The target is a pyridoxamine 5'-phosphate oxidase N-terminal domain-containing protein from Ilumatobacter. The site on it brings together helices, strands and loops, and mixes aromatic and aliphatic side chains with polar and charged ones.

Target sequence: MKLPEAYFDLLDAPVNGLLATVMSSGAPQVSPVWFLRDGDEILVSSVGGRLRERHVSANPSVAFTVVDPRNLMRYIEIRGTMTVTADPTASTRDAVCRKHGFEDGTAFDKPGTPRITLRLTPTFVVEH

The starting binder, a nanobody of 125 residues: QVQLQESGGGLVQAGGSLRLSCAASGHTFIIGVVGWFRQAPGKEREFVGAISWIGGSTSYADSVKDRFTISRDNAKNTVYLEMNNLKPEDTAVYYCAADDFSNSYWDEPEEYDYWGQGTQVTVSS

Structure prediction before any mutation:
């Protein structure tokens, strides 16, 4: 599914996204994350083995929202499926860090920290 | 990269008090939460409490609630664990741990990226 180009300004800006996942209990959990738009998909970098990765692996149904910080009534919500892929060079971390003004993504990790990429493929979009 | 150093452990009589420190150095701007954990011999590492690095809100395990207080000194990049009314069952190695702003599972040790070396607390009866 294509993401609306009218919202690329927001999706490409160095702002937080709110990622909602389903915990093993079936309860929802939502918190802010740094993210990157890759065409019509959303990427989130995570240290491997964390609870968010495990929850997504067990239930790939997620929702993702970005609110315009200059106009809190404007936002985009993206619903879809999130998959886990290996990121052995930590390329997603580095690109997300550069988006947020940090040229050296290795500053965020201990040497040898495993990185994975959470990839959101949209199935439904709400534009406000 | 963040380094954490605990200090302040030692031997104390039951009913006594002790204050532990966790000094953070390195890339401390990445820290969103600092947690305290403890491990007694033959037991799993257990959650003691945590503090939000920026907001200062705290959460505690039920077993230490109302006896332990976590605070921070932003100027020193240091978090404190003030332990009062200590009991022999508080005897353990105490660890501080740090993770980023996206950590929503403060009581899960596996969710913390950075750990100190630990400091021994022994409470004699």
């Amino acid at each position: 599914m294509k993401l609306p180009e009218a919202y690329f300004d927001l999706l490409d800006a160095p702002v937080n996204g709110l990622l909602a996942t389903v915990m093993s209990s079936g309860a929802p959990q939502v918190s802010p994350v740094w993210f990157l738009r890759d065409g019509d998909e959303i990427l989130v970098s995570s240290v491997g083995g964390r609870l968010r990765e495990r929850h997504v692996s067990a239930n790939p149904s997620v929702a993702f929202t970005v609110v315009d910080p200059r106009n809190l009534m404007r936002y985009i919500e993206i619903r879809g499926t999130m998959t886990v892929t290996a990121d052995p060079t930590a390329s997603t971390r580095d690109a997300v860090c550069r988006k947020h003004g940090f040229e050296d993504g290795t500053a965020f990790d201990k040497p040898g920290t495993p990185r994975i990429t959470l990839r959101l493929t949209p199935t439904f979009v709400v534009e406000h | 990269q963040v380094q954490l150093q605990e200090s302040g452990g030692g031997l104390v009589q039951a009913g006594g008090s002790l204050r532990l420190s966790c000094a953070a150095s390195g890339h401390t701007f990445i820290i969103g939460v600092v947690g305290w954990f403890r491990q007694a011999p033959g037991k799993e590492r257990e959650f003691v409490g945590a503090i939000s690095w920026i907001g200062g809100s705290t959460s505690y395990a039920d077993s230490v609630k109302d006896r332990f207080t976590i605070s921070r000194d932003n100027a020193k990049n240091t978090v404190y664990l003030e332990m009062n009314n200590l009991k022999p069952e508080d005897t353990a190695v105490y660890y501080c741990a740090a993770d980023d702003f996206s950590n929503s599972y403060w009581d899960e040790p596996e969710e913390y990226d950075y750990w100190g070396q630990g400091t021994q607390v022994t409470v004699s009866s």

Numbering runs sequentially along each chain and follows no antibody scheme. Every structure and outcome here comes from computation, with nothing measured in the laboratory.

The nanobody meets the target mainly through its CDR3 loop, while CDR1 lies against the target's Phe102, Ala107 and Phe108. Each step edits the working design, meaning the best so far, and is compared with it.

## Step 1: Position 111

What happens with tryptophan in place of the binder's Glu111, in CDR3? The design is predicted to bind far worse. Glutamate rests against the target's Arg50 and Leu51, making backbone-mediated hydrogen bonds with both. With tryptophan, no reliable placement of the binder emerges, perhaps because the ring cannot reproduce that close polar fit. Glu111 stays.

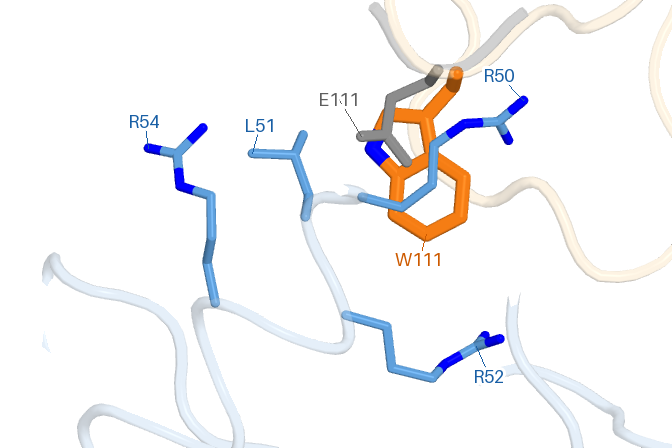
Tryptophan in place of Glu111 near target Arg50 and Leu51, with the old side chain gray, the new one orange and target residues blue. Dashes in these pictures mark polar contacts in a single prediction; the text goes by what most predictions agree on, which may be fewer bonds.

## Step 2: Positions 29 and 101

How does the binder fare with serine in place of Phe29 in CDR1 and leucine in place of Phe101 in CDR3? It is expected to be a much weaker binder, so both edits are dropped. Serine loses the old ring's contacts with target Phe102 and Phe108. Leucine only grazes target Pro32, where phenylalanine covers Pro32, Val33 and Trp34. Either loss could be responsible.

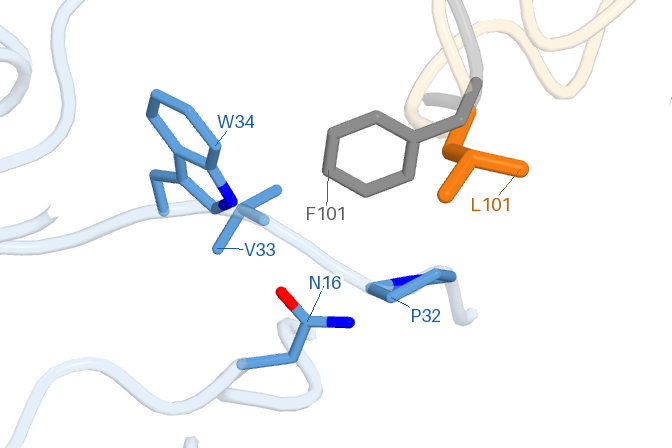
Leucine in place of Phe101, beside target Asn16, Pro32, Val33 and Trp34.

## Step 3: Position 102

What about valine in place of the binder's Ser102, in CDR3? This version is predicted to bind worse and is set aside. Serine just brushes target Ser31, Pro32 and Arg52, whereas valine settles against Val33. Meanwhile the binder's Tyr105 loses touch with target Met23, so the branched side chain may shift the loop.

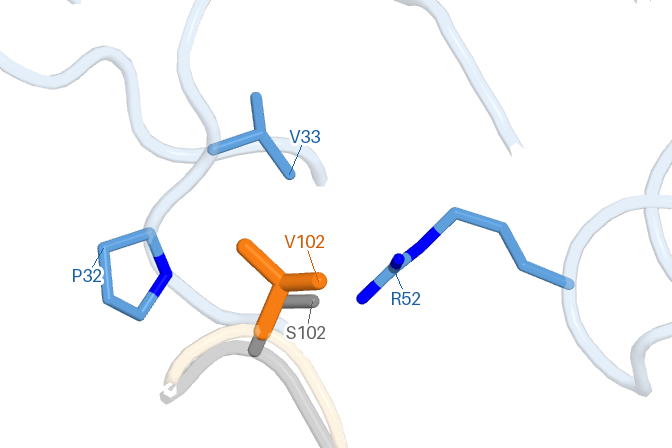
Valine in place of Ser102, with target Pro32, Val33 and Arg52.

## Step 4: Position 105

What does tryptophan do in place of the binder's Tyr105, further along CDR3? The result is predicted to bind better and becomes the working design. Tyrosine lies against target Met23, Gln29, Leu51 and His55, and hydrogen-bonds to His55. Tryptophan gives up that bond but keeps those neighbours and adds target Arg52, which also gains a hydrogen bond with the backbone of binder Ser102. A broader ring seems to be worth more here than a hydroxyl.

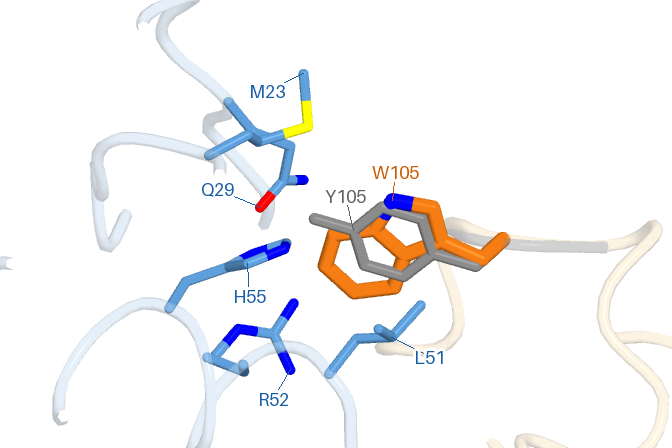
Tryptophan in place of Tyr105, among target Met23, Gln29, Leu51, Arg52 and His55.

## Step 5: Position 29

What follows from isoleucine in place of the binder's Phe29? Predicted binding is about the same, and the working design keeps phenylalanine. Isoleucine makes no lasting contact, while the ring touches target Phe102 and Phe108. Those contacts appear to matter little, which points to position 101 as the likelier cause in step 2.

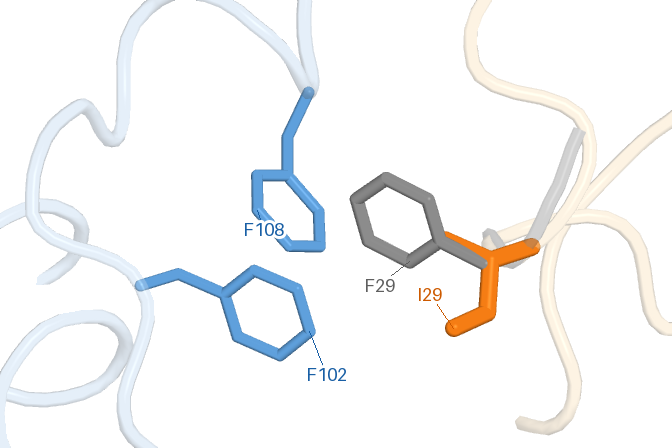
Isoleucine in place of Phe29, near target Phe102 and Phe108.

## Step 6: Position 105

And with glutamine in place of the binder's Trp105? We expect a far weaker binder, so tryptophan remains. Of the target patch formed by Met23, Gln29, Leu51, Arg52 and His55, glutamine reaches only Leu51. Binder Ser104 also loses its hydrogen bond to target Ser31. A slim polar chain probably cannot cover this surface as a ring does.

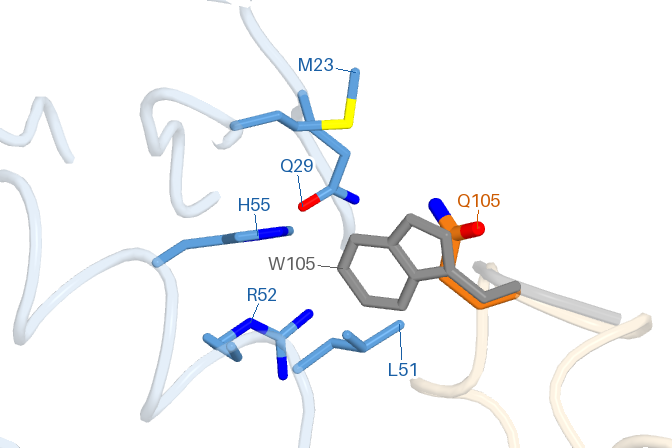
Glutamine in place of Trp105, with target Met23, Gln29, Leu51, Arg52 and His55.

## Step 7: Position 101

How does lysine behave in place of the binder's Phe101? The design is predicted to bind much worse, and the edit is discarded. The ring's packing against target Pro32, Val33 and Trp34 disappears, as does the salt bridge between binder Asp99 and target Arg50. A flexible, charged side chain is presumably a poor match for this largely nonpolar patch.

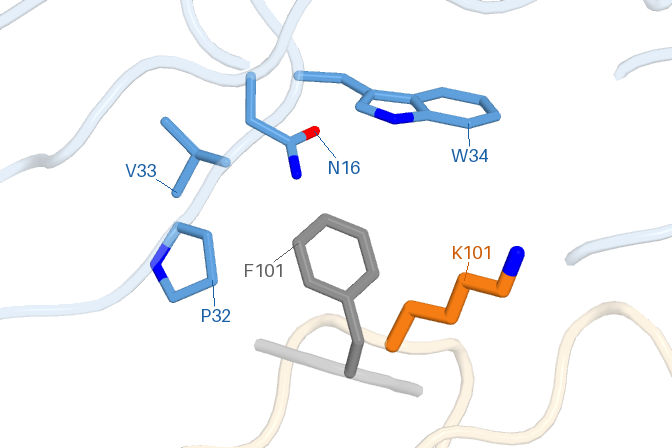
Lysine in place of Phe101, near target Pro32, Val33 and Trp34.

## Step 8: Position 102

What would you expect from glutamine in place of the binder's Ser102? It gives what is expected to be a stronger binder, and the edit is carried forward. Glutamine keeps serine's backbone hydrogen bond to target Arg52, leans on Val33 and hydrogen-bonds to the backbone of Trp34. Valine also touches target Val33, so the benefit plausibly comes from glutamine's longer reach and polar tip.

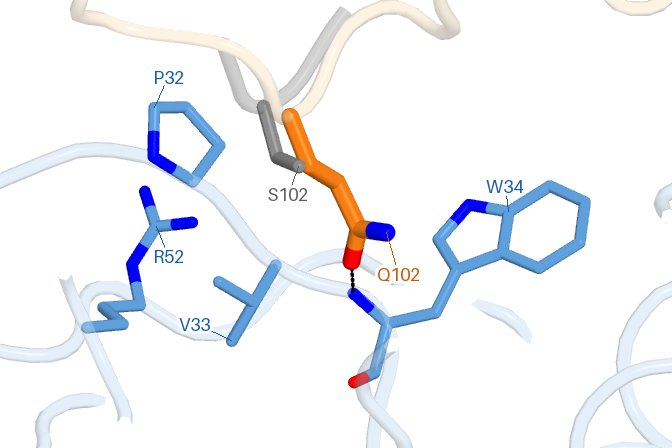
Glutamine in place of Ser102, beside target Val33, Trp34 and Arg52.

## Step 9: Position 108

What comes of a charge reversal in CDR3, lysine in place of the binder's Glu108? The design is predicted to bind about as well as before, and glutamate stays. Contact with target Leu51 dwindles to a light touch. Neither residue forms a salt bridge with the target, which may explain why the charge makes so little difference.

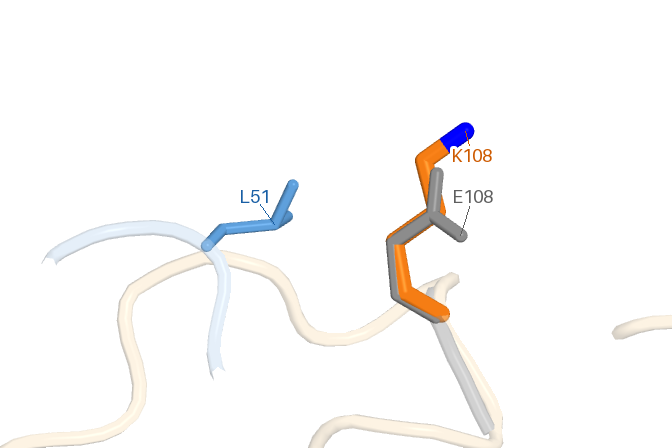
Lysine in place of Glu108, next to target Leu51.

## Step 10: Positions 101 and 104

What if the binder has tyrosine in place of Phe101 and glycine in place of Ser104, both in CDR3? It is predicted to bind far worse, and neither edit is kept. Tyrosine hydrogen-bonds to target Asn16 and Trp34 and still lies on Pro32 and Trp34, but no longer packs against Asn16 or Val33. Glycine forfeits serine's hydrogen bonds to target Gln29 and Ser31. The cost could lie in burying a hydroxyl, losing serine's bonds or loosening the loop, and this pair cannot tell us which.

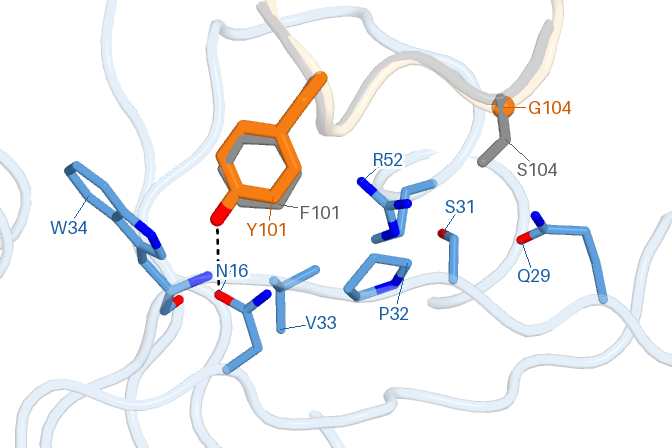
Tyrosine in place of Phe101 and glycine in place of Ser104, with target Asn16, Gln29, Ser31 and Trp34.

## Step 11: Positions 104 and 105

How about arginine in place of both Ser104 and Trp105 in the binder? A much weaker binder is expected, so the working design is unchanged. The original pair hydrogen-bonds to target Gln29 and Ser31 and covers Leu51, Arg52 and His55. With the arginines, the modelled complex is too uncertain to read. Crowding, or repulsion from target Arg52, is plausible, but neither edit can be singled out.

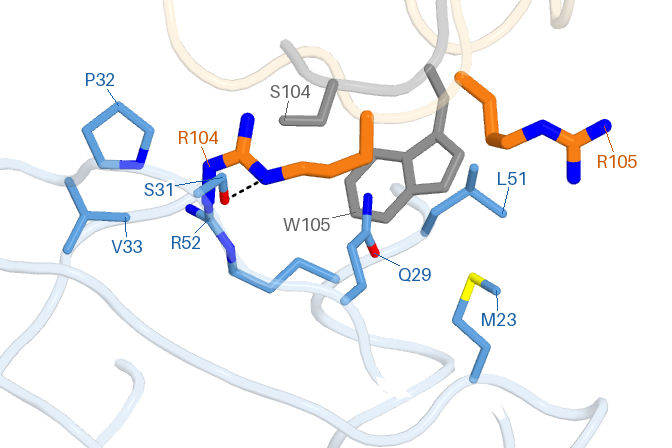
Arginines in place of Ser104 and Trp105, near target Gln29, Ser31, Leu51 and Arg52.

## Step 12: Position 101

What does leucine in place of the binder's Phe101 do on its own? This design is predicted to bind far worse and is dropped. Phenylalanine now contacts target Asn16, Pro32, Val33 and Trp34, and leucine holds on to none of them. Hydrophobicity alone seems insufficient without the ring's reach and flat face.

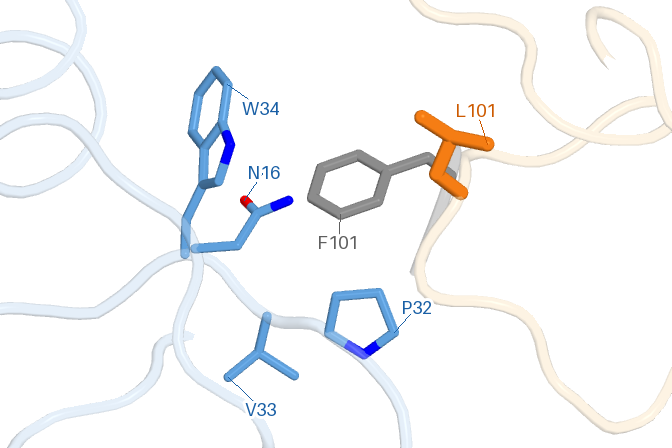
Leucine in place of Phe101, with target Asn16, Pro32, Val33 and Trp34.

## Step 13: Position 101

And proline in place of the binder's Phe101? Again we expect a far weaker binder, and phenylalanine stays. Proline makes no stable contact with the target patch around Pro32 and Trp34. Its small ring closes onto its own backbone, so it probably falls short and may also bend the loop.

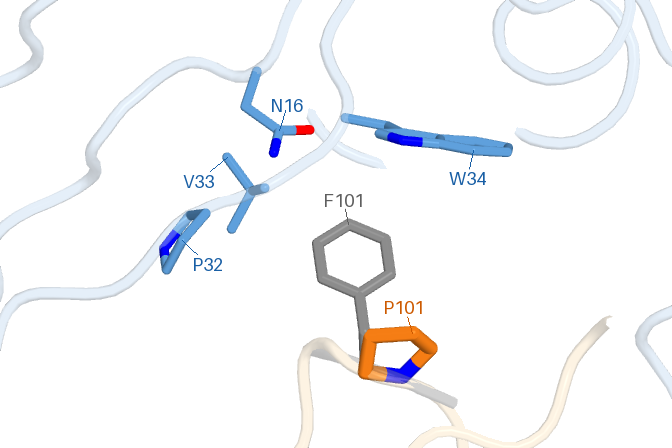
Proline in place of Phe101, near target Asn16, Pro32, Val33 and Trp34.

## Step 14: Position 105

With Gln102 now in the binder, what does tyrosine do in place of Trp105? The design is predicted to bind worse, so tryptophan is retained. Tyrosine picks up target Met23 and the hydrogen bond to His55, but loses Arg52. As in step 4, the ring that reaches that arginine comes out ahead.

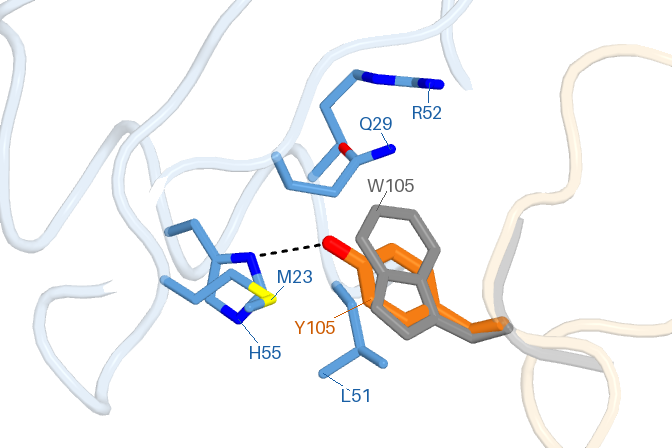
Tyrosine in place of Trp105, among target Met23, Gln29, Leu51, Arg52 and His55.

## Step 15: Position 105

How does glutamine in place of the binder's Trp105 fare in this same setting? Predicted binding is far worse, and the edit is discarded. Contacts with target Gln29, Arg52 and His55 vanish, leaving Leu51, and binder Ser104 again loses its bond to target Ser31. The ring may therefore also help hold its neighbour in position.

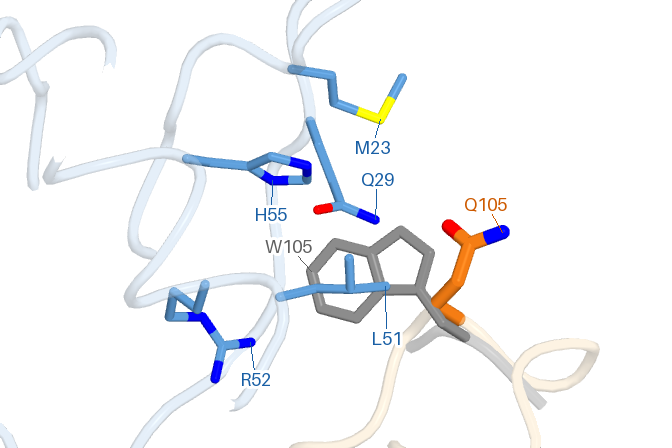
Glutamine in place of Trp105, beside target Gln29, Leu51, Arg52 and His55.

## Step 16: Position 110

What happens with threonine in place of the binder's Glu110, in CDR3? The binder is expected to be about equally strong, and glutamate stays. Its backbone hydrogen bond to target Arg50 gives way to a glancing contact, which suggests that this bond contributes little.

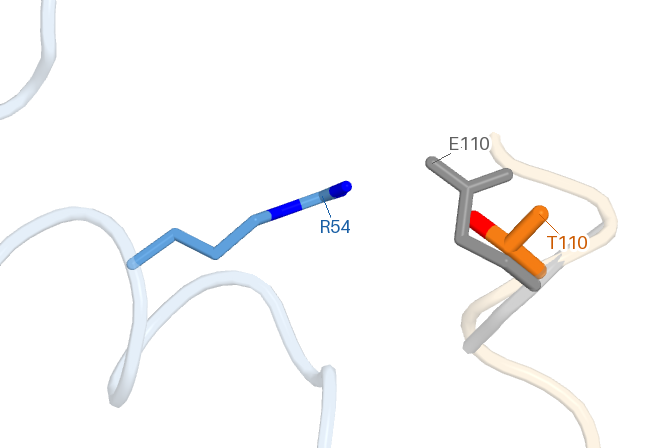
Threonine in place of Glu110, shown with target Arg54.

## Step 17: Position 111

What about glycine in place of the binder's Glu111, next door? The design is predicted to bind much worse and is set aside. Glutamate packs and hydrogen-bonds at target Arg50 and Leu51, whereas glycine yields no dependable model of the complex. Since both bulky tryptophan and tiny glycine fare badly, glutamate's particular shape and polarity probably matter.

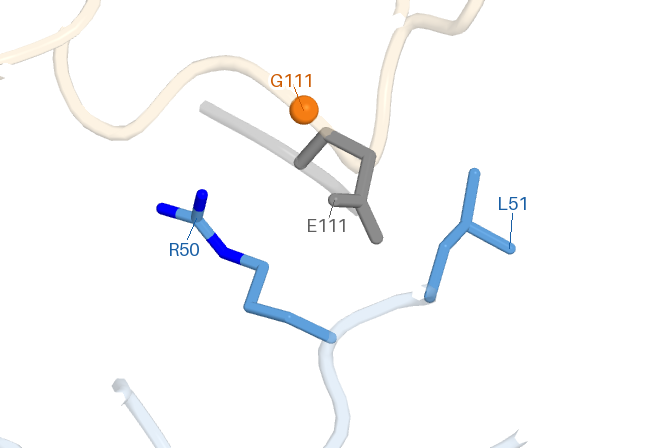
Glycine in place of Glu111, by target Arg50 and Leu51.

## Step 18: Positions 113 and 114

What do glycine in place of Asp113 and phenylalanine in place of Tyr114 do in the binder's CDR3? Together they give a design predicted to bind better, and both are kept. Aspartate makes a backbone hydrogen bond to target Lys110 but sits near the negative charge of target Asp109, while glycine only skims Arg50 and Lys110. Phenylalanine trades tyrosine's hydrogen bonds to the target backbone for packing that extends from Lys110 to Phe108 and Asp109. Binder Phe29 loses contact with target Phe108. Relieved repulsion, broader packing or both could explain the gain.

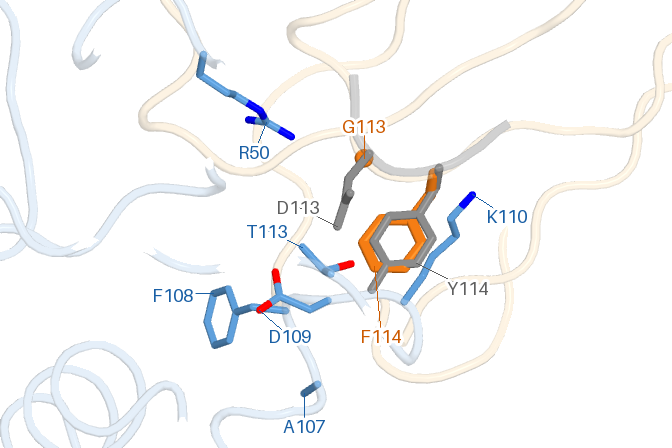
Glycine in place of Asp113 and phenylalanine in place of Tyr114, with target Arg50, Phe108, Asp109 and Lys110.

## What this target wants

The best design overall carries Gln102, Trp105, Gly113 and Phe114, and is predicted to bind far better than the starting nanobody.

Its sequence: QVQLQESGGGLVQAGGSLRLSCAASGHTFIIGVVGWFRQAPGKEREFVGAISWIGGSTSYADSVKDRFTISRDNAKNTVYLEMNNLKPEDTAVYYCAADDFQNSWWDEPEEYGFWGQGTQVTVSS

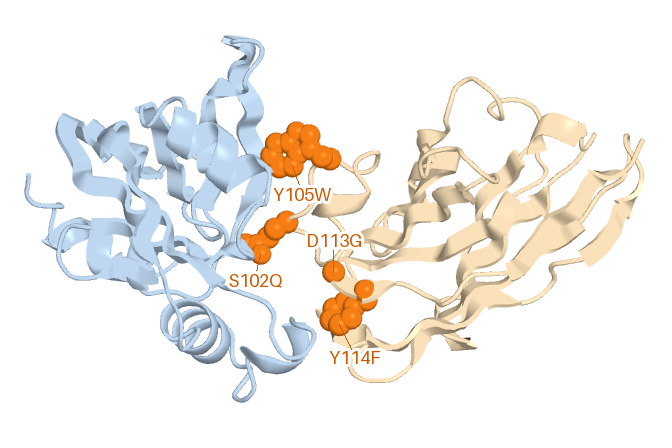
The whole final complex, with the target pale blue, the binder pale orange and the side chains that differ from the start as orange spheres.

So what should a binder offer here? The predictions favor an interface carried by CDR3, with phenylalanine at 101 against target Pro32, Val33 and Trp34, and tryptophan at 105 across target Gln29, Leu51, Arg52 and His55. They also favor polar side chains that reach the target's backbone: glutamate at 111 for Leu51 and glutamine at 102 for Trp34. Serine at 104, glycine at 113 and phenylalanine at 114 are supported only by paired edits.

Binder positions 29, 108 and 110 each tolerate the one substitution tried there alone. The predictions argue against nonaromatic residues at 101 or 105, valine at 102, and tryptophan or glycine at 111, and more tentatively against a negative charge beside the target's Asp109.